Client: The target is a bacterial DUF2442 domain-containing protein: MKRPRLAAVEPLPNYQLKMTFINGCIMTVDKGEAIFAKPGLAPLRDPAAFAKVRLTNSIGWTIEWADFDIQIGADTLWLEALLQTSTDENTRTFIAWRLRNGLSLADAARALDMTTRTMSAYGTGARPVPYHIALACKGWEVENR

The starting minibinder is: ELPFYKDFLSEKHFKKLKELASSNPEAKKLVKILETSKDSEIRYDARRELRRIFRDFFDKYIG

Modelled complex:
């Protein structure tokens, strides 16, 4: 099962990134909150530094800021962008749950006793997340404290 | 020839991650995958799982 991979990335003003995924999907993500909250991203607060983003290579698994040894996964960027644009509360709950807990596609499927195909459809935005899945995400966190 | 992890991790970060993983059996298996698997999707999944285990390291140094 394929994960989100990038074909291109462009810096935009105000700590935003324009991303083109290998399936042709174009999304914008706002990295400002992360840059000011995460110590590892502090060098990117300088707009000139932020502008030096590039794909790590043509495979497209990560973007990088090579001068600062920062590498961010395309799947993380996809989930962040989807969270920032999604109006469906169940989808927001599911995506935030994956991001907060660092769950791979396989981890999420195992956590909820579901197939990776189903988790992929939710994590790529192909299908809205049902309410019972959002509840299961919250229940998982209670049981795995 | 070339280390497979370089598709998405610097050598500096990989060495530190390997050091952190030395006391965690699950993490050691994932590091082995980064070193040996020819499938970039399998290697990236291992990186994602290592991010889950060592969340503070990734947040502090990698992103």
């Amino acid at each position: 099962m394929k994960r989100p991979r990038l074909a291109a990335v462009e810096p935009l003003p105000n700590y935003q990134l324009k991303m083109t995924f290998i399936n042709g999907c174009i999304m914008t993500v706002d990295k400002g909150e992360a840059i000011f909250a995460k110590p590892g991203l502090a060098p990117l607060r300088d707009p000139a530094a932020f502008a030096k983003v590039r794909l790590t290579n043509s495979i497209g698994w990560t973007i990088e800021w090579a001068d600062f040894d920062i590498q961010i996964g395309a799947d993380t960027l996809w989930l962040e962008a989807l969270l920032q644009t999604s109006t469906d509360e169940n989808t927001r709950t599911f995506i935030a749950w994956r991001l907060r807990n660092g769950l791979s596609l396989a981890d999420a499927a195992r956590a909820l006793d579901m197939t990776t195909r189903t988790m992929s459809a939710y994590g790529t935005g192909a299908r809205p997340v049902p309410y019972h899945i959002a509840l299961a995400c919250k229940g998982w966190e209670v049981e795995n404290r | 020839e070339l280390p497979f992890y370089k598709d998405f991790l610097s050598e500096k970060h990989f060495k530190k991650l390997k050091e952190l993983a030395s006391s965690n059996p699950e993490a050691k298996k994932l590091v082995k995958i980064l070193e040996t698997s020819k499938d970039s999707e399998i290697r990236y999944d291992a990186r994602r799982e290592l991010r889950r285990i060592f969340r503070d390291f990734f947040d502090k140094y990698i992103g």

Consultant: All structures and outcomes here come from computation, not from laboratory measurement.

Client: What happens when the binder's Glu41 goes to Pro and Asp45 to Asn?

Consultant: Computed binding goes down sharply. In the parent, both sit in helix 4, where Glu41 rests against the target's Trp61 and Asp45 forms a salt bridge with the target's Arg3. The new design has no reliable bound model. Proline may disturb the helix and asparagine lacks the charge, but their effects cannot be separated.

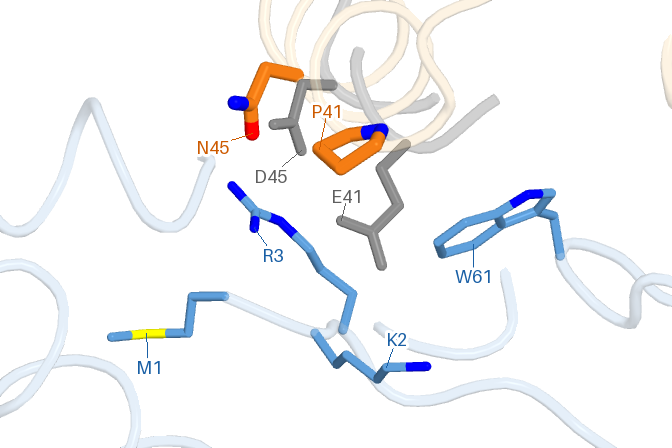
Glu41 to Pro and Asp45 to Asn, overlaid on the parent's pose near target Arg3 and Trp61, with old side chains gray, new ones orange and target residues blue. The close-ups each come from a single predicted structure, whose polar contacts are dashed; the discussion ignores those that don't recur across predictions.

Client: And Phe8 to Val, in helix 1?

Consultant: Predicted binding is essentially unchanged. Phe8 lies against the target's Trp61 and Thr62. Valine keeps only the Trp61 contact, while the binder's Lys12 gains one with target Asp69. A smaller hydrophobic group apparently suffices, though the parent stays as it is.

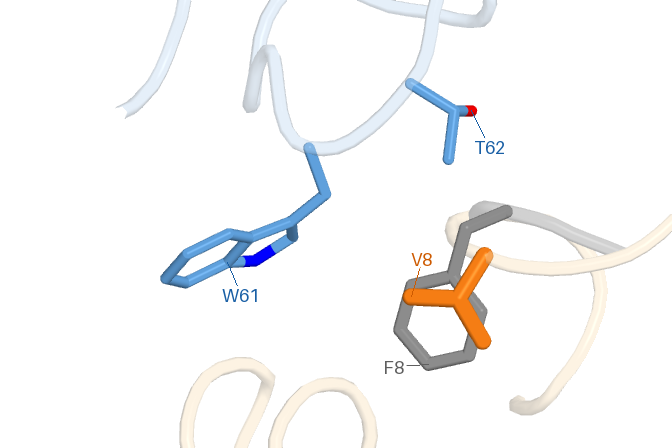
Phe8 to Val, with target Trp61 and Thr62.

Client: What about Tyr44 to Leu?

Consultant: The calculation disfavors it. From helix 4, Tyr44 packs against the target's Trp61 and Asp75 and hydrogen-bonds to Asp75. Leucine has no polar tip, which may matter beside that charged group, but without a dependable pose this remains an inference.

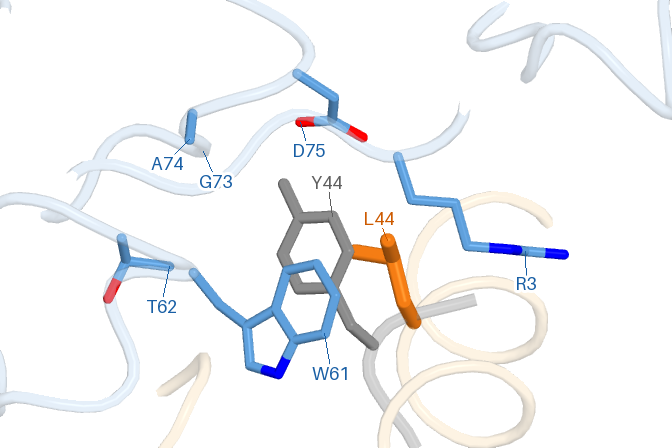
Tyr44 to Leu, near target Trp61 and Asp75.

Client: Suppose Tyr44 goes to Asp and Arg48 to Glu.

Consultant: The predicted effect is strongly negative. The parent's Arg48, a helical turn beyond Tyr44, pairs with the target's Asp75 and touches Ser104. Both partners of Asp75 now become acidic, so their combined repulsion is a plausible cause, although no convincing complex emerges to show it.

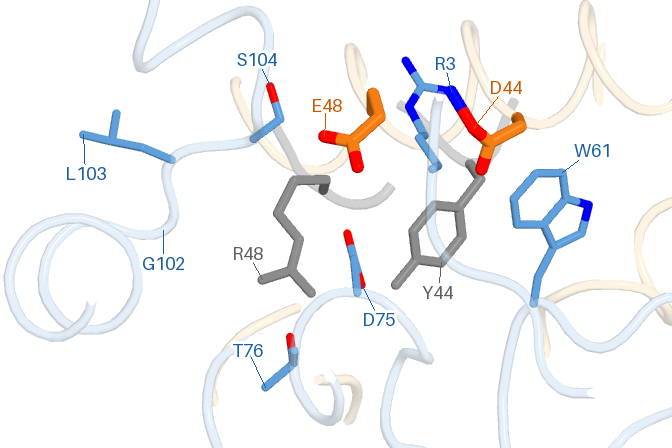
Tyr44 to Asp and Arg48 to Glu, near target Trp61, Asp75 and Ser104.

Client: How does Asp45 to Ser fare?

Consultant: It is expected to reduce affinity, and its placement on the target is uncertain. Serine is short and neutral, so it cannot replace the salt bridge to target Arg3. As this substitution comes alone, it suggests that the negative charge at 45 is useful.

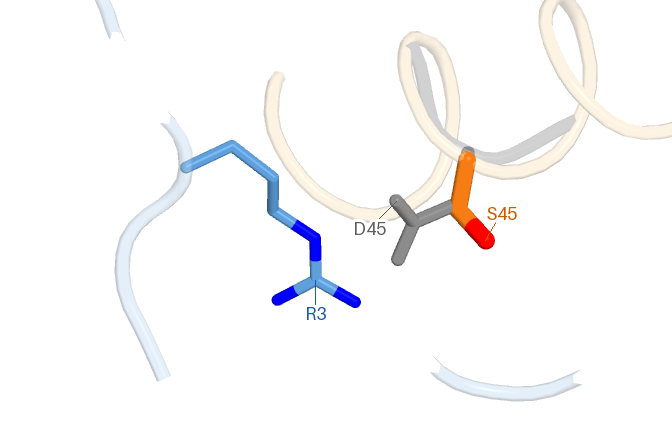
Asp45 to Ser, overlaid on the parent's pose beside target Arg3.

Client: What of Phe4 to Glu with Phe54 to Pro?

Consultant: Computed binding goes down. Neither position, in helix 1 and a loop respectively, has a lasting target contact before or after. Elsewhere, the binder's Phe8 loses target Thr62 and Lys60 loses a backbone hydrogen bond to Gly40, though Arg51 gains a salt bridge to Asp75. Perhaps removing two aromatic rings unsettles the binder's own fold.

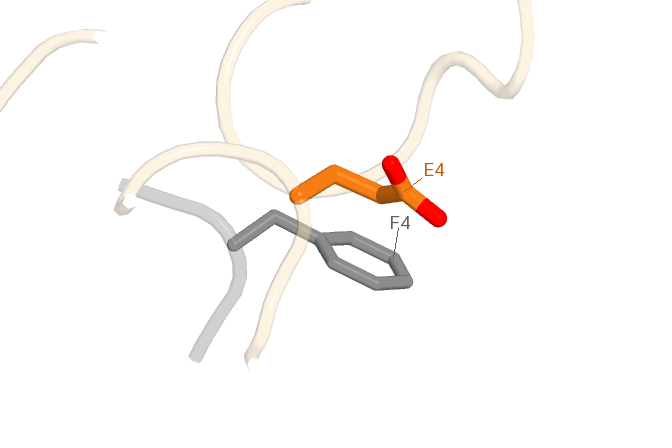
Phe4 to Glu, with no target residue close enough to be drawn.

Client: And Asp7 to Glu with Arg48 to Lys?

Consultant: The calculation favors this design, and it becomes the parent. Asp7, in helix 1, only grazes the target, whereas the longer Glu7 reaches target Trp61 and makes a backbone hydrogen bond with Thr62. Lys48 retains the Asp75 salt bridge and Ser104 contact, adding a hydrogen bond to the backbone of target Gly102. A few contacts disappear elsewhere, and the gain cannot be assigned to either substitution alone.

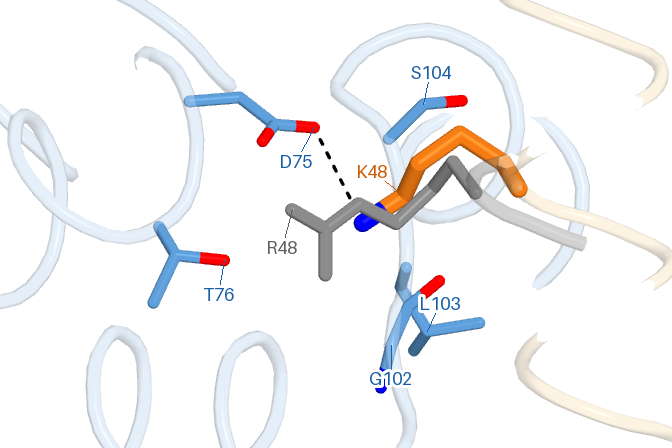
Arg48 to Lys, with target Asp75, Gly102 and Ser104.

Client: From there, what do Leu9 to Lys and Lys48 to Leu do?

Consultant: They are expected to reduce affinity greatly. The loop residue Leu9 only brushes target Gln71, while Lys48 bonds with Asp75 and Gly102. The pair adds a charge at 9 and puts a hydrophobic group beside a polar patch at 48. Either could be responsible, and there is no trustworthy pose to inspect.

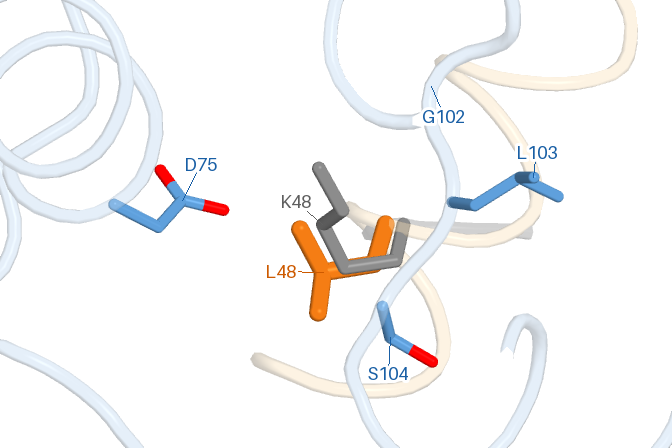
Lys48 to Leu, near target Asp75, Gly102 and Ser104.

Client: What about Glu7 to Arg with Leu9 to Phe?

Consultant: Predicted binding falls steeply, with no well-defined complex. Arginine reverses the charge of a residue that meets target Trp61 and Thr62, and phenylalanine adds bulk near Gln71. Both designs that replace Leu9 do poorly, but each carries a second substitution, so its role stays unresolved.

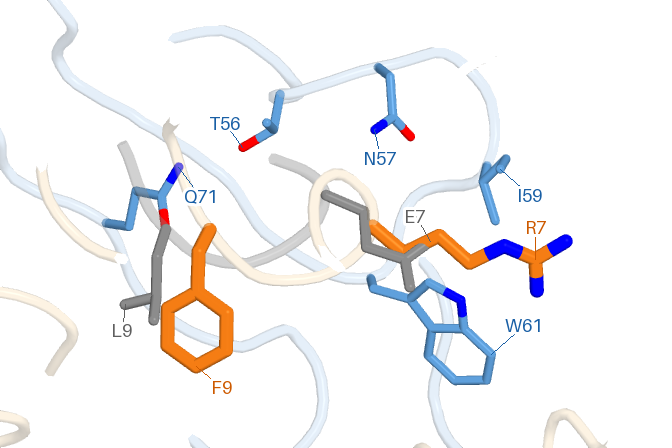
Glu7 to Arg and Leu9 to Phe, near target Trp61 and Gln71.

Client: And Lys48 to Ser on its own?

Consultant: The predicted effect is positive, making this the new parent. Serine gives up the bonds to target Asp75 and Gly102 and scarcely reaches that patch. Meanwhile, the binder's Ser40 regains a hydrogen bond to target Trp61, Asp45 packs against Arg3, and Glu49 pairs with Arg110, although Glu7 loses its bond to Thr62. A small polar residue may let helix 4 settle differently. Evidently the salt bridge from 48 is dispensable.

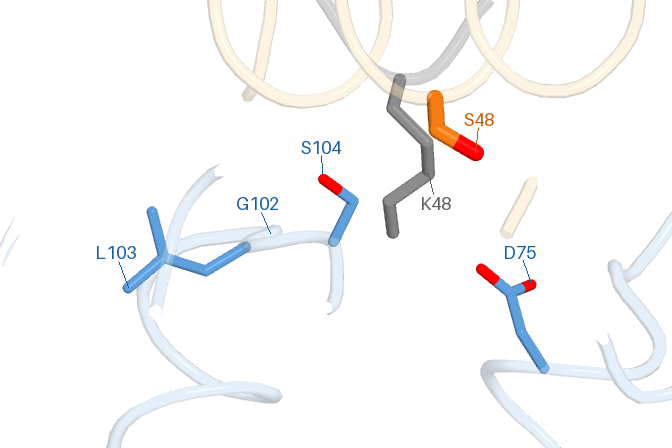
Lys48 to Ser, with target Asp75, Gly102 and Ser104.

Client: What follows from Ser48 to Pro with Lys60 to Glu?

Consultant: This design is disfavored by the calculation. Pro48 contacts target Ser104, while position 60, in helix 5, stays marginal near Gly40. Despite some new contacts, the binder's Ser40 and Glu41 lose theirs with target Trp61, and Tyr44 loses its hydrogen bond to Asp75. Proline may distort helix 4, though the charge reversal could also contribute.

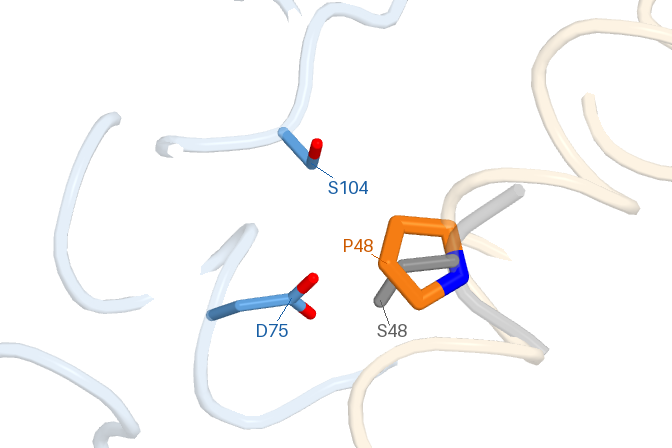
Ser48 to Pro, with target Asp75 and Ser104.

Client: How about Ser10 to Arg?

Consultant: Computed binding drops markedly. Ser10, in a loop, hydrogen-bonds to target Asp69. Arginine forms a salt bridge there and touches Ala66, but also approaches the target's positively charged Arg54. The binder's Phe8 loses Thr62, and Ser40 loses its bond to Trp61. Repulsion and bulk probably outweigh the new charge pair.

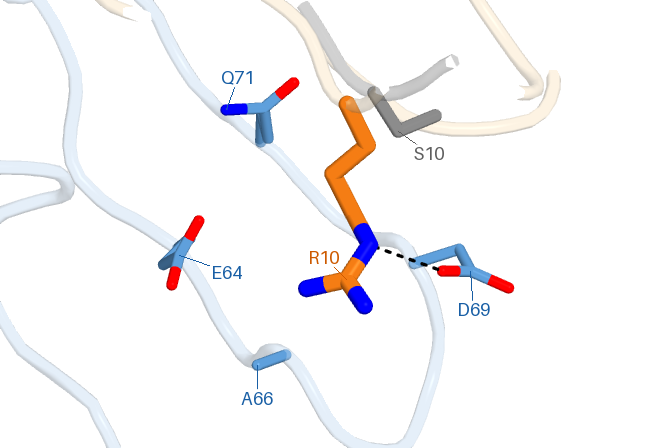
Ser10 to Arg, with target Ala66, Asp69 and Gln71.

Client: And Tyr44 to Glu?

Consultant: The predicted effect is about neutral, so the parent keeps tyrosine. Glutamate still lies against target Trp61, but trades the hydrogen bond to Asp75 for a like-charge encounter. The binder's Arg47 now pairs with Asp75, which may compensate. Set beside the leucine result, this suggests that a ring is optional if the side chain has reach and a polar end.

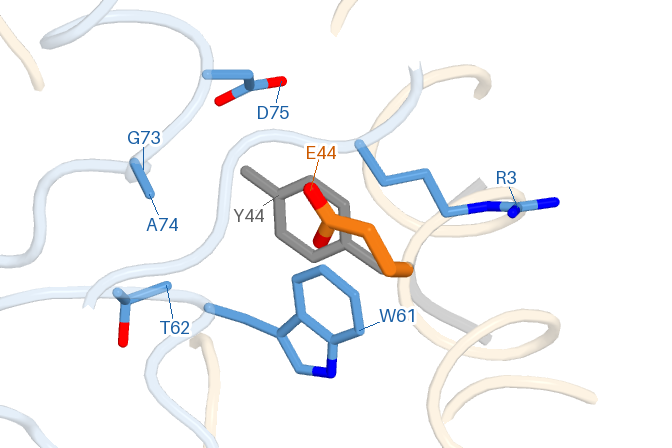
Tyr44 to Glu, with target Trp61 and Asp75.

Client: What does Phe8 to Ala do?

Consultant: A large reduction in affinity is expected. Alanine loses the packing against target Trp61 and hardly touches Thr62. Nearby, the binder's Leu9 and Ser10 make new backbone hydrogen bonds with target Gln71, while Ser10 loses its bond to Asp69 and His13 its bond to Gln71. Since valine is tolerated in the starting design, position 8 seems to need enough hydrophobic bulk to reach Trp61.

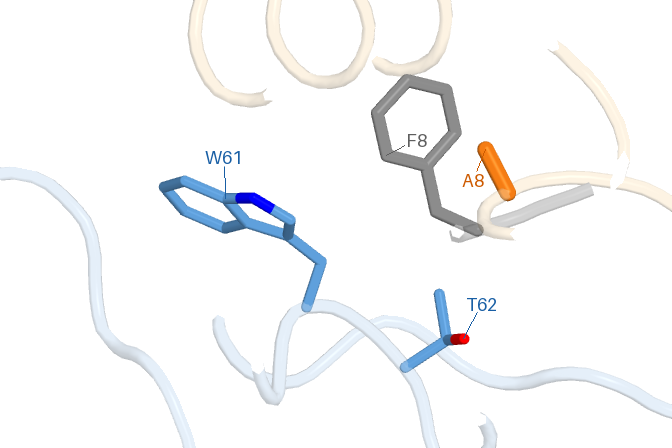
Phe8 to Ala, with target Trp61 and Thr62.

Client: What about Arg47 to Trp, in helix 4?

Consultant: Computed binding goes up, and the substitution is carried forward. In the parent, Arg47 only skims target Thr62, Gln71 and Gly73, and tryptophan makes no persistent target contact. The binder's Glu7 recovers its backbone hydrogen bond with Thr62 and Tyr44 meets Arg3, but Phe8, Glu41 and Asp45 each lose a packing contact. The contacts do not clearly explain the gain.

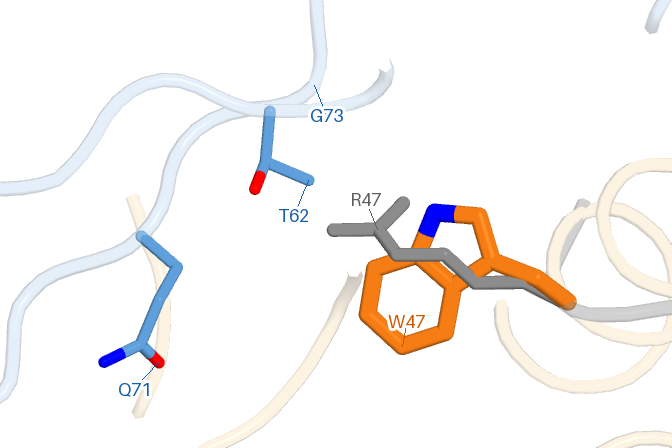
Arg47 to Trp, near target Thr62, Gln71 and Gly73.

Client: And Ser48 to Lys with Ile62 to Pro?

Consultant: The calculation strongly disfavors the pair. Lys48 restores the salt bridge to target Asp75 and contacts Gly102, Leu103 and Ser104. In the binder's terminal loop, Ile62 lies against target Gln71, whereas Pro62 meets Leu41 instead, and Gly63 gains a backbone hydrogen bond with Thr76. That shifted tail may be costly, but lysine already trails serine at 48, so both may contribute.

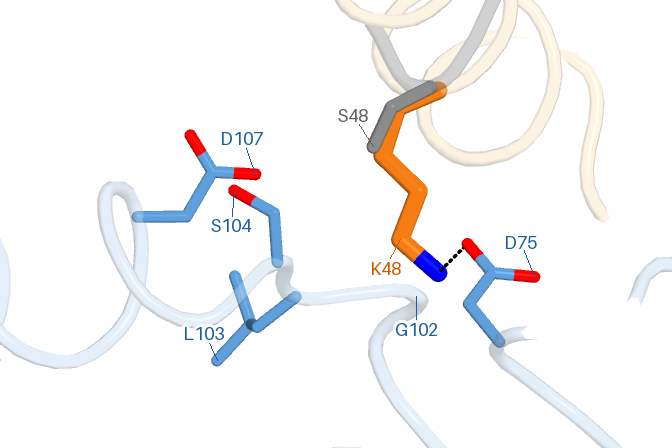
Ser48 to Lys, with target Asp75, Gly102, Leu103 and Ser104.

Client: Which design comes out best overall?

Consultant: The one carrying Asp7 to Glu, Arg47 to Trp and Arg48 to Ser. Its modelled interface is confident, and its predicted binding is far better than at the start. Its sequence is: ELPFYKEFLSEKHFKKLKELASSNPEAKKLVKILETSKDSEIRYDAWSELRRIFRDFFDKYIG

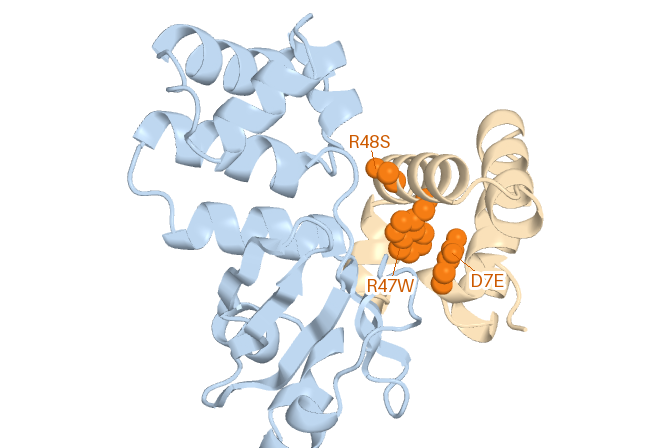
The final complex, with the target pale blue, the binder pale orange and side chains that differ from the start as orange spheres.

Client: So what does this target want from a binder?

Consultant: The predictions favor surrounding the target's Trp61 with the binder's Glu7, Ser40, a hydrophobic residue at 8 such as phenylalanine or valine, and a long, polar-ended residue at 44. Target Arg3 is met by acidic side chains at 41 and 45, and Asp75 by Tyr44 and Arg51. A small hydrogen-bonding residue at 10 joins His13 at target Asp69, while His13, Ile62 and Gly63 hold Gln71, and Arg55 reaches the backbone of Arg100. Serine is preferred to lysine at 48, and tryptophan to arginine at 47, though neither works through an obvious direct contact.

The calculations argue against alanine at 8, arginine at 10, leucine at 44 and losing the charge at 45. With less certainty, since these come from paired substitutions, they also discourage proline in helix 4 or the tail, acids at both 44 and 48, and replacing Leu9 or the phenylalanines at 4 and 54. An added salt bridge does not by itself improve predicted binding, so each needs judging alongside what shifts around it.